Researcher: The target is serine acetyltransferase from Lachnospira eligens: MIESKKEMKQWIELERKIWIKRNYPSGVKKKVFRKELLFQSVLRHAEYYSNVKGASKIIGIYWKILFKIMSSRHNVMIPLNVFGKGLLIAHLQNIVVSSNSTVGRNCCLFHGTTIGISLGKDDNGKCPVIGDGVTICAGAGVFGDIQIADDVMIASNAVVVKNIETCGAVVGGVPAKIIGMNSGWNMNQFVKGIEEE

The starting nanobody is: QVQLQESGGGLVQAGGSLRLSCTASGRTLDTETMGWFRQAPGKDREFVAAIRLNNRKTDNAGSVKGRFTISRDNAKNTVYLQMNSLKPEDTAVYYCAASNSVLRLTEELADYWGQGTQVTVSS

Predicted starting complex, target first:
Amino acid sequence: MIESKKEMKQWIELERKIWIKRNYPSGVKKKVFRKELLFQSVLRHAEYYSNVKGASKIIGIYWKILFKIMSSRHNVMIPLNVFGKGLLIAHLQNIVVSSNSTVGRNCCLFHGTTIGISLGKDDNGKCPVIGDGVTICAGAGVFGDIQIADDVMIASNAVVVKNIETCGAVVGGVPAKIIGMNSGWNMNQFVKGIEEE
Amino acid sequence: QVQLQESGGGLVQAGGSLRLSCTASGRTLDTETMGWFRQAPGKDREFVAAIRLNNRKTDNAGSVKGRFTISRDNAKNTVYLQMNSLKPEDTAVYYCAASNSVLRLTEELADYWGQGTQVTVSS
Repeated sequence: MIESKKEMKQWIELERKIWIKRNYPSGVKKKVFRKELLFQSVLRHAEYYSNVKGASKIIGIYWKILFKIMSSRHNVMIPLNVFGKGLLIAHLQNIVVSSNSTVGRNCCLFHGTTIGISLGKDDNGKCPVIGDGVTICAGAGVFGDIQIADDVMIASNAVVVKNIETCGAVVGGVPAKIIGMNSGWNMNQFVKGIEEE
Repeated sequence: QVQLQESGGGLVQAGGSLRLSCTASGRTLDTETMGWFRQAPGKDREFVAAIRLNNRKTDNAGSVKGRFTISRDNAKNTVYLQMNSLKPEDTAVYYCAASNSVLRLTEELADYWGQGTQVTVSS
């Protein structure tokens, strides 16, 4: 979690570089203004002011209000302190994540995705734990007291309700099953390349 | 490189309480999970409890649920194991472990280990 203003600024700058490199791989000459970048900056500010006792409460109230406004305007529920650094929000639309969820570093989120509890007979109130470099493609859902290994790609519209223990697996379908291994897109390698530049 | 230092072990009578501490030092920025394992004489090392450092969510082994509580002090880089209602069966060497992953802490996922602290519960 963000525990200093320096950390907050480092996370925001990294996440900005990730988004720009993903969408403009040849680079840009102008300042980029995108709702995804603005939302992530607001998210990380709200986390900082929530996490650090010495931070200004008045400034913290401003960021939390702005966070609520942006969340409502874009129809997203993305709680504080769920996502590790290096988050890539590909499209900021109709994303719902439970505050009880845990997501590692370098997650890639598409629109229409859900991370939450399982409401069936086995509902124990626990939410998914998702490793590093996981990609959650458009319309996919991850539910229940389960773990998702590093580098897993969750295909569009998949419904994941069981543990995925194979690093780098591609999972698809309803209920989702392993359908292959990820040989193309790797968020952990993508972010590592950016950090080394 | 992360170094873990346990403290707080000792001898206690059954029904008593102890508080173990584990302080992390070194390159702790990438550490995501800390927890405790224990090894009784002649038995395999077993998971006791873990805490995720980013959101403070905890997991406990069934055998210690309701008796042991894991917590964290962010300012001191320290994780505590409060052990209440101790039983002779809790006698073991208690090891602190840390992982760079947010995933469930296992012996295989633990990247760093402490030297261990002895807890002895007498009848």

How does it sit?

Modeller: Every structure and binding effect here is a computer prediction, not a measurement. Numbering runs sequentially along each chain. The binder rests on target loops, with CDR2 against target N100, T102 and V129, and CDR3 spanning target T102, G104, R105, V129, G131 and Q147. D30 in CDR1 forms a salt bridge with target R105, while framework R72 and N74 engage target E3.

Researcher: What does binder N100W do in CDR3?

Modeller: The asparagine makes a backbone hydrogen bond with target R105. With tryptophan, predicted affinity falls sharply. No reliable pose emerges, so crowding by the large ring is only a guess.

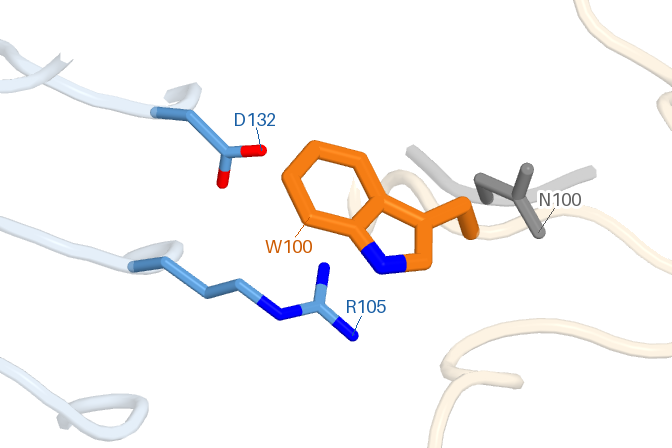
Binder N100W near target R105 and D132, with the old side chain gray, the new one orange and target residues blue. In every panel, a dashed line is a polar contact in that particular model; the text follows the consensus of the predictions, so the two can differ.

Researcher: And N100D, giving that same neighbour of target R105 a negative charge?

Modeller: It is predicted to bind more weakly. The backbone hydrogen bond survives, and no salt bridge to the arginine appears. The contacts do not explain the decline.

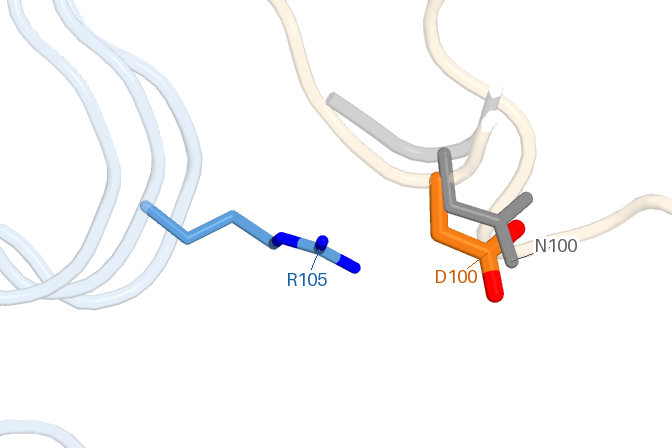
Binder N100D beside target R105.

Researcher: Binder V102, also in CDR3, rests against target T102 and G104. What about V102M?

Modeller: The modelled interface deteriorates greatly, and the binder cannot be placed with confidence. A long, flexible methionine may fit poorly where compact valine lies close to the target's backbone.

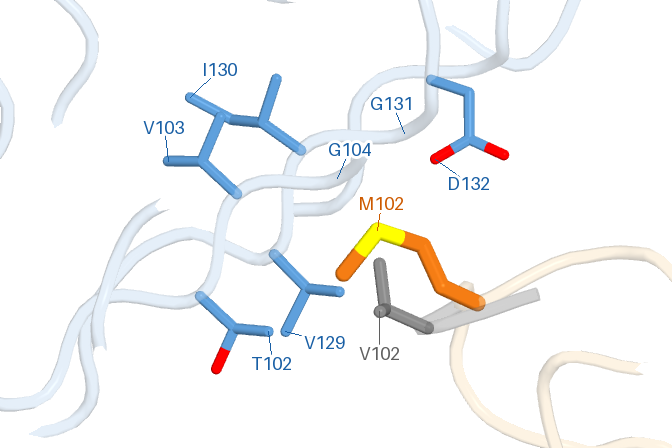
Binder V102M with target T102, G104 and V129.

Researcher: In CDR2, N54 only grazes target M1, N81 and V82. How does N54T fare?

Modeller: Predicted affinity is about the same. Threonine makes a backbone-to-backbone hydrogen bond with target M1, which suggests its side chain adds little. The parent sequence, meaning the best design so far, keeps N54.

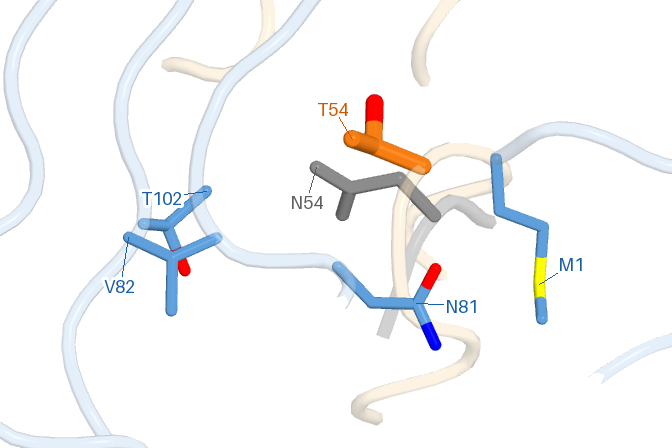
Binder N54T with target M1, N81 and V82.

Researcher: K57 in that loop leans on the target's N100. What happens with K57N?

Modeller: The design is predicted to bind more tightly and becomes the parent sequence. N57 hydrogen-bonds to target T102 and the backbone of target N100. Its short amide seems to suit these polar groups better than a long lysine, even though binder D30 loses its salt bridge to target R105 and binder N74 lets go of target E3.

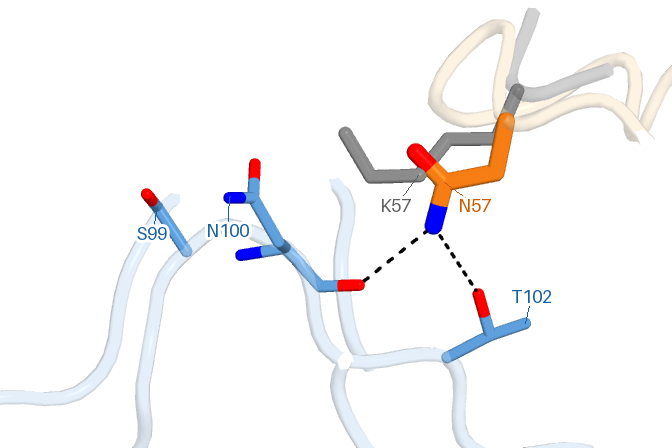
Binder K57N with target S99, N100 and T102.

Researcher: On that parent sequence, what does binder V102W do at the contact with target T102 and G104?

Modeller: It is expected to be a far weaker binder. There is no dependable pose to inspect, but tryptophan may be too bulky for valine's place.

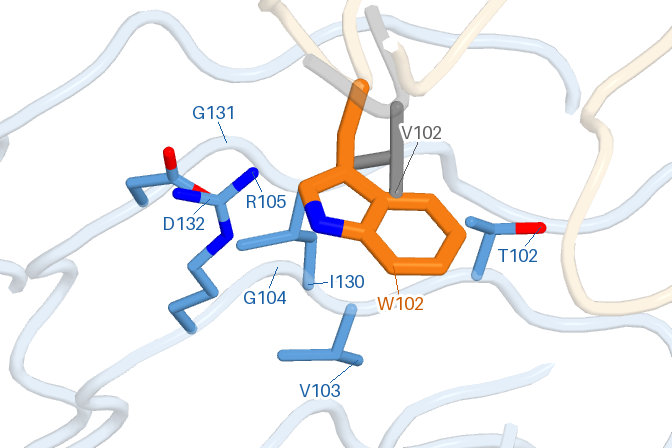
Binder V102W with target T102, G104 and I130.

Researcher: Binder N57 now bonds to target N100 and T102. What about N57H?

Modeller: Predicted affinity falls steeply. Histidine still touches target N100, but both hydrogen bonds disappear. Its ring probably cannot put a donor and acceptor where the amide does.

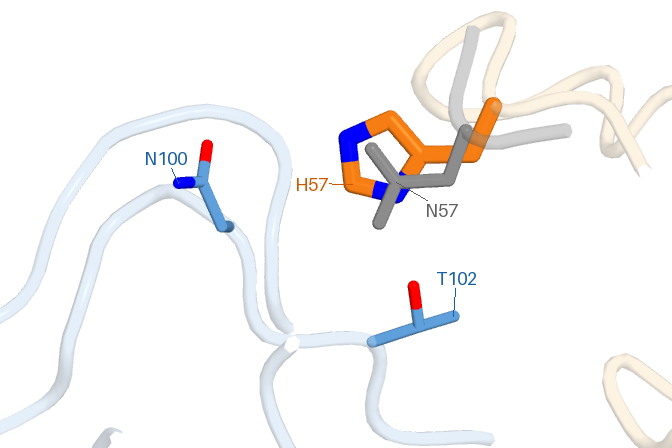
Binder N57H with target N100 and T102.

Researcher: What does R104H change in CDR3?

Modeller: In the parent sequence, R104 forms a salt bridge with target D145 and lies against target Q147, with a backbone hydrogen bond to it. The variant is predicted to bind much more weakly. Histidine keeps those Q147 contacts and adds a hydrogen bond there, and binder K76 meets target M1, but the salt bridge is gone. Arginine's reach and charge apparently matter more than these gains.

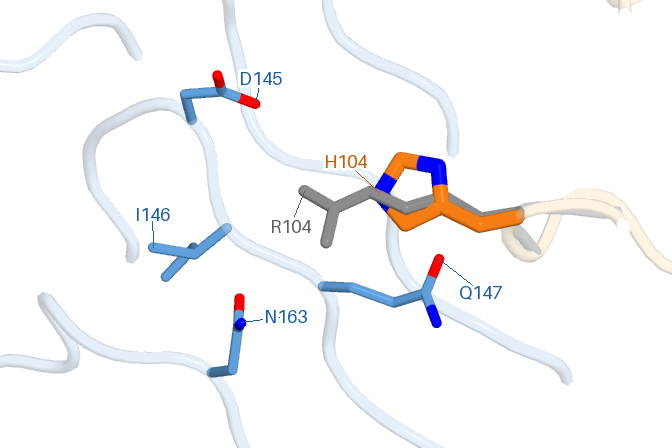
Binder R104H with target D145 and Q147.

Researcher: And binder V102S, putting a small polar residue where valine meets target T102 and G104?

Modeller: The modelled interface deteriorates severely, leaving the binder's position uncertain. Serine probably offers too little packing surface, and burying a hydroxyl without a partner is costly.

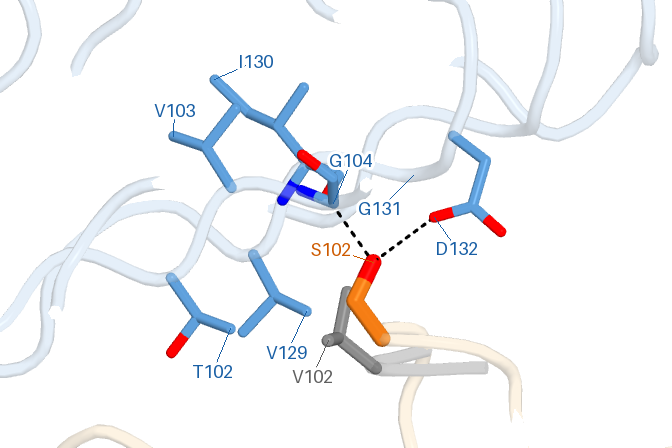
Binder V102S with target T102, V103 and G104.

Researcher: Next door, binder L103 lies against target G131 and Q147. How does L103T do?

Modeller: It is expected to be a much weaker binder. No trustworthy arrangement emerges, though the shorter, more polar threonine plausibly fails to cover the surface that leucine reaches.

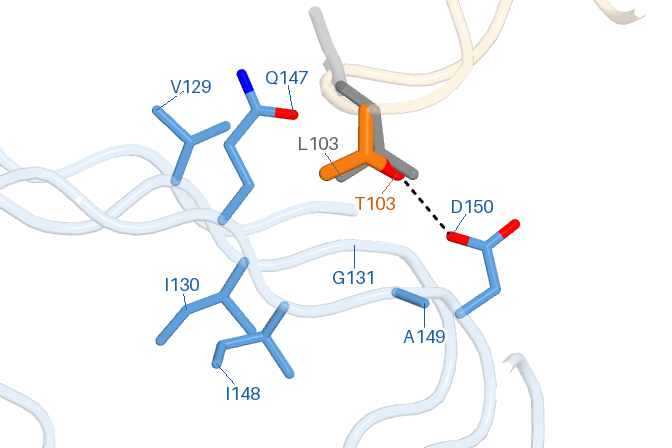
Binder L103T with target V129, G131 and Q147.

Researcher: What if binder V102G removes the side chain that touches target T102 and G104?

Modeller: Predicted affinity falls a long way, with no convincing pose. Glycine gives up valine's packing surface and may also loosen CDR3.

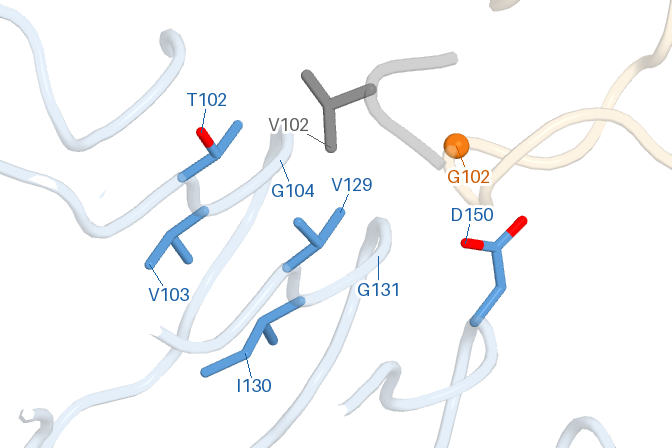
Binder V102G with target T102, G104 and G131.

Researcher: In CDR2, R52 stretches over target T102 and V129. What does the R52T trial show?

Modeller: The design is predicted to bind far more weakly. Threonine only brushes target T102, and binder E32 loses the packing and salt bridge it has with target R105 in the parent sequence. Binder N54 gains a hydrogen bond to the backbone of target N81, and binder L103 touches target V129, without making up the loss. Arginine's long side chain likely supplies packing that threonine is too short for.

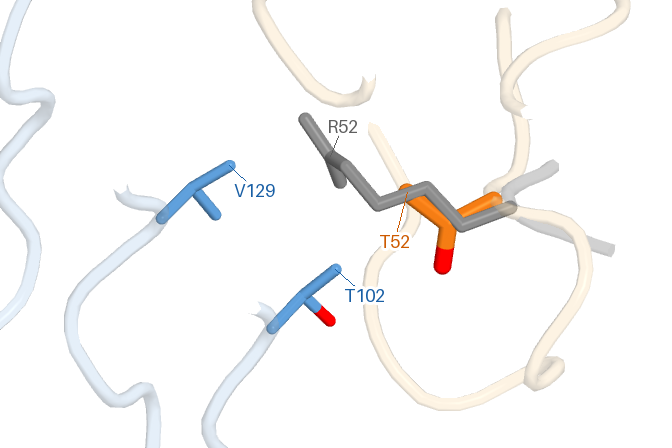
Binder R52T with target T102 and V129.

Researcher: How about binder V102N, an amide of roughly valine's size against target T102 and G104?

Modeller: It is expected to be a weaker binder, though the drop is smaller than with the other replacements here. Asparagine stays against target T102 and hydrogen-bonds to the backbone of target I130, but loses target G104. Binder D30 also loses a backbone hydrogen bond with target R105. Similar size may preserve part of the fit, while valine's branched, nonpolar shape suits it better.

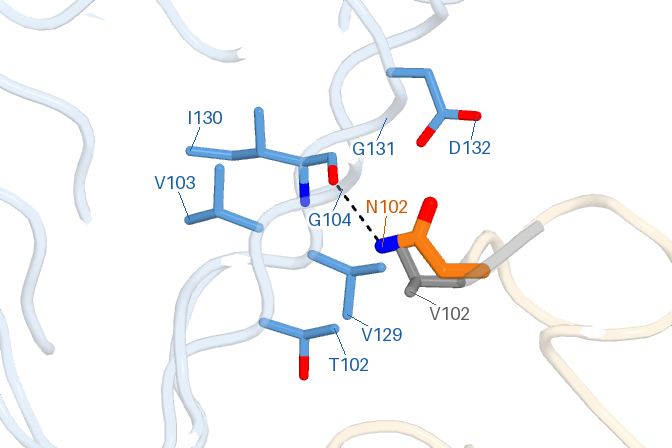
Binder V102N with target T102, G104 and I130.

Researcher: What does N54Q do in CDR2?

Modeller: In the parent sequence, N54 touches target M1 and hydrogen-bonds to its backbone. With glutamine the modelled interface improves, and the change is carried forward alongside K57N. Q54 hydrogen-bonds to the backbones of target V82, G84 and V103. One extra methylene apparently lets the amide bridge two target loops.

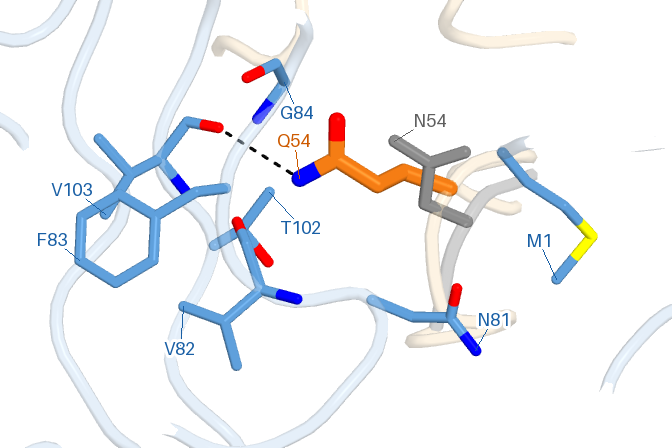
Binder N54Q with target M1, V82, G84 and V103.

Researcher: Binder N55 touches target N81 and hydrogen-bonds to target T102 and the backbone of target S101. What follows from N55K?

Modeller: Predicted affinity falls. Lysine instead bonds to the backbone of target S99 and rests on target N100. Binder R72 gains contact with target M1, but binder Q54 loses its bonds to the target backbone. This suggests N55 also helps hold its neighbour in position.

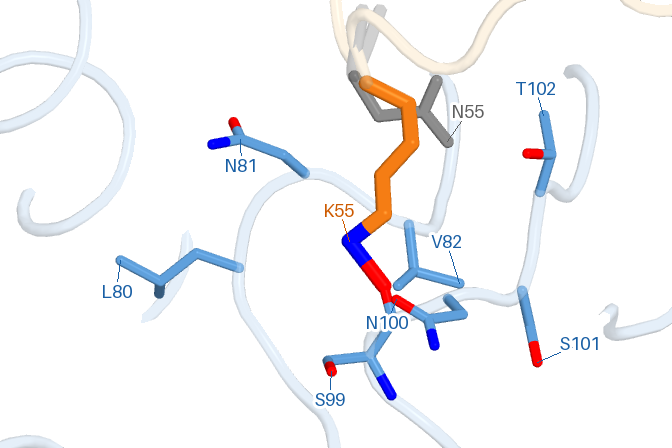
Binder N55K with target N81, S99, N100 and T102.

Researcher: And binder Q54R, replacing the amide that links target V82, G84 and V103?

Modeller: Predicted affinity is essentially unchanged, so Q54 stays. Arginine keeps the bonds to target V82 and V103, drops G84, and lies against target M1 and N81. Binder K76 also reaches M1, while binder N55 loses its bond to target S101 and binder R72 its salt bridge to target E3. The gains and losses seem to cancel.

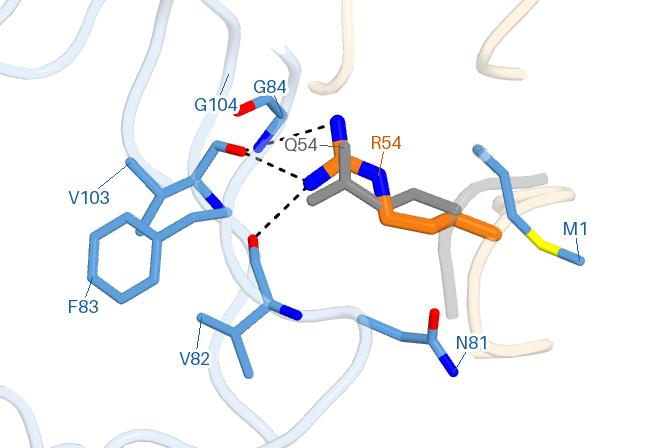
Binder Q54R with target M1, N81, V82 and V103.

Researcher: L29 in CDR1 has no consistent contact with the target. What about L29Q?

Modeller: It is predicted to bind about as tightly, and the parent sequence keeps L29. Glutamine finds no lasting partner either, which probably explains the indifference.

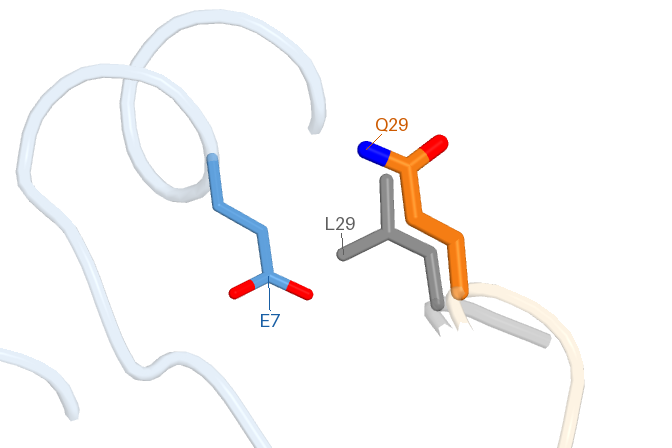
Binder L29Q with target E7.

Researcher: Which design comes out best overall?

Modeller: The one carrying K57N and N54Q. It is predicted to bind far more tightly than the starting design, with moderate confidence in its modelled interface.

Its sequence is: QVQLQESGGGLVQAGGSLRLSCTASGRTLDTETMGWFRQAPGKDREFVAAIRLQNRNTDNAGSVKGRFTISRDNAKNTVYLQMNSLKPEDTAVYYCAASNSVLRLTEELADYWGQGTQVTVSS

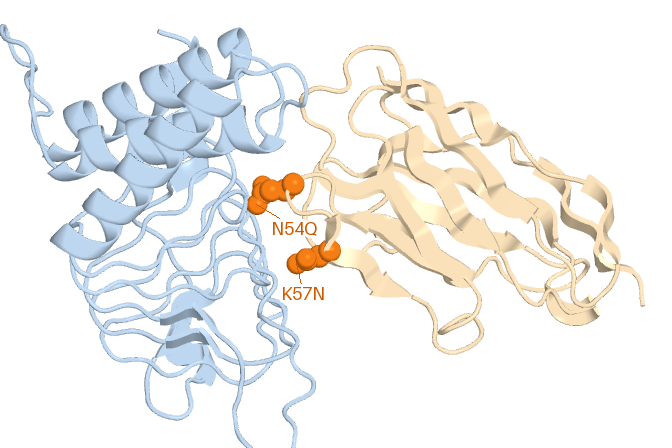
The whole final complex, with the target pale blue, the binder pale orange and the side chains changed by N54Q and K57N as orange spheres.

Researcher: What does this target want from a binder?

Modeller: The predictions favor CDR2 amides of the right length to hydrogen-bond with the target's loop backbones: glutamine at binder position 54, where arginine does about as well, and asparagine at 55 and 57. They favor nonpolar packing from binder V102 on target T102 and G104, and from binder L103 on target G131 and Q147. They also favor long arginines, with binder R52 lying across target T102 and V129 and binder R104 reaching target D145.

On the binder, they argue against shortening R52 or L103, putting histidine at 57 or 104 or lysine at 55, and replacing N100 with tryptophan or aspartate. V102 is best left alone, since larger, smaller and polar substitutes all lower predicted affinity.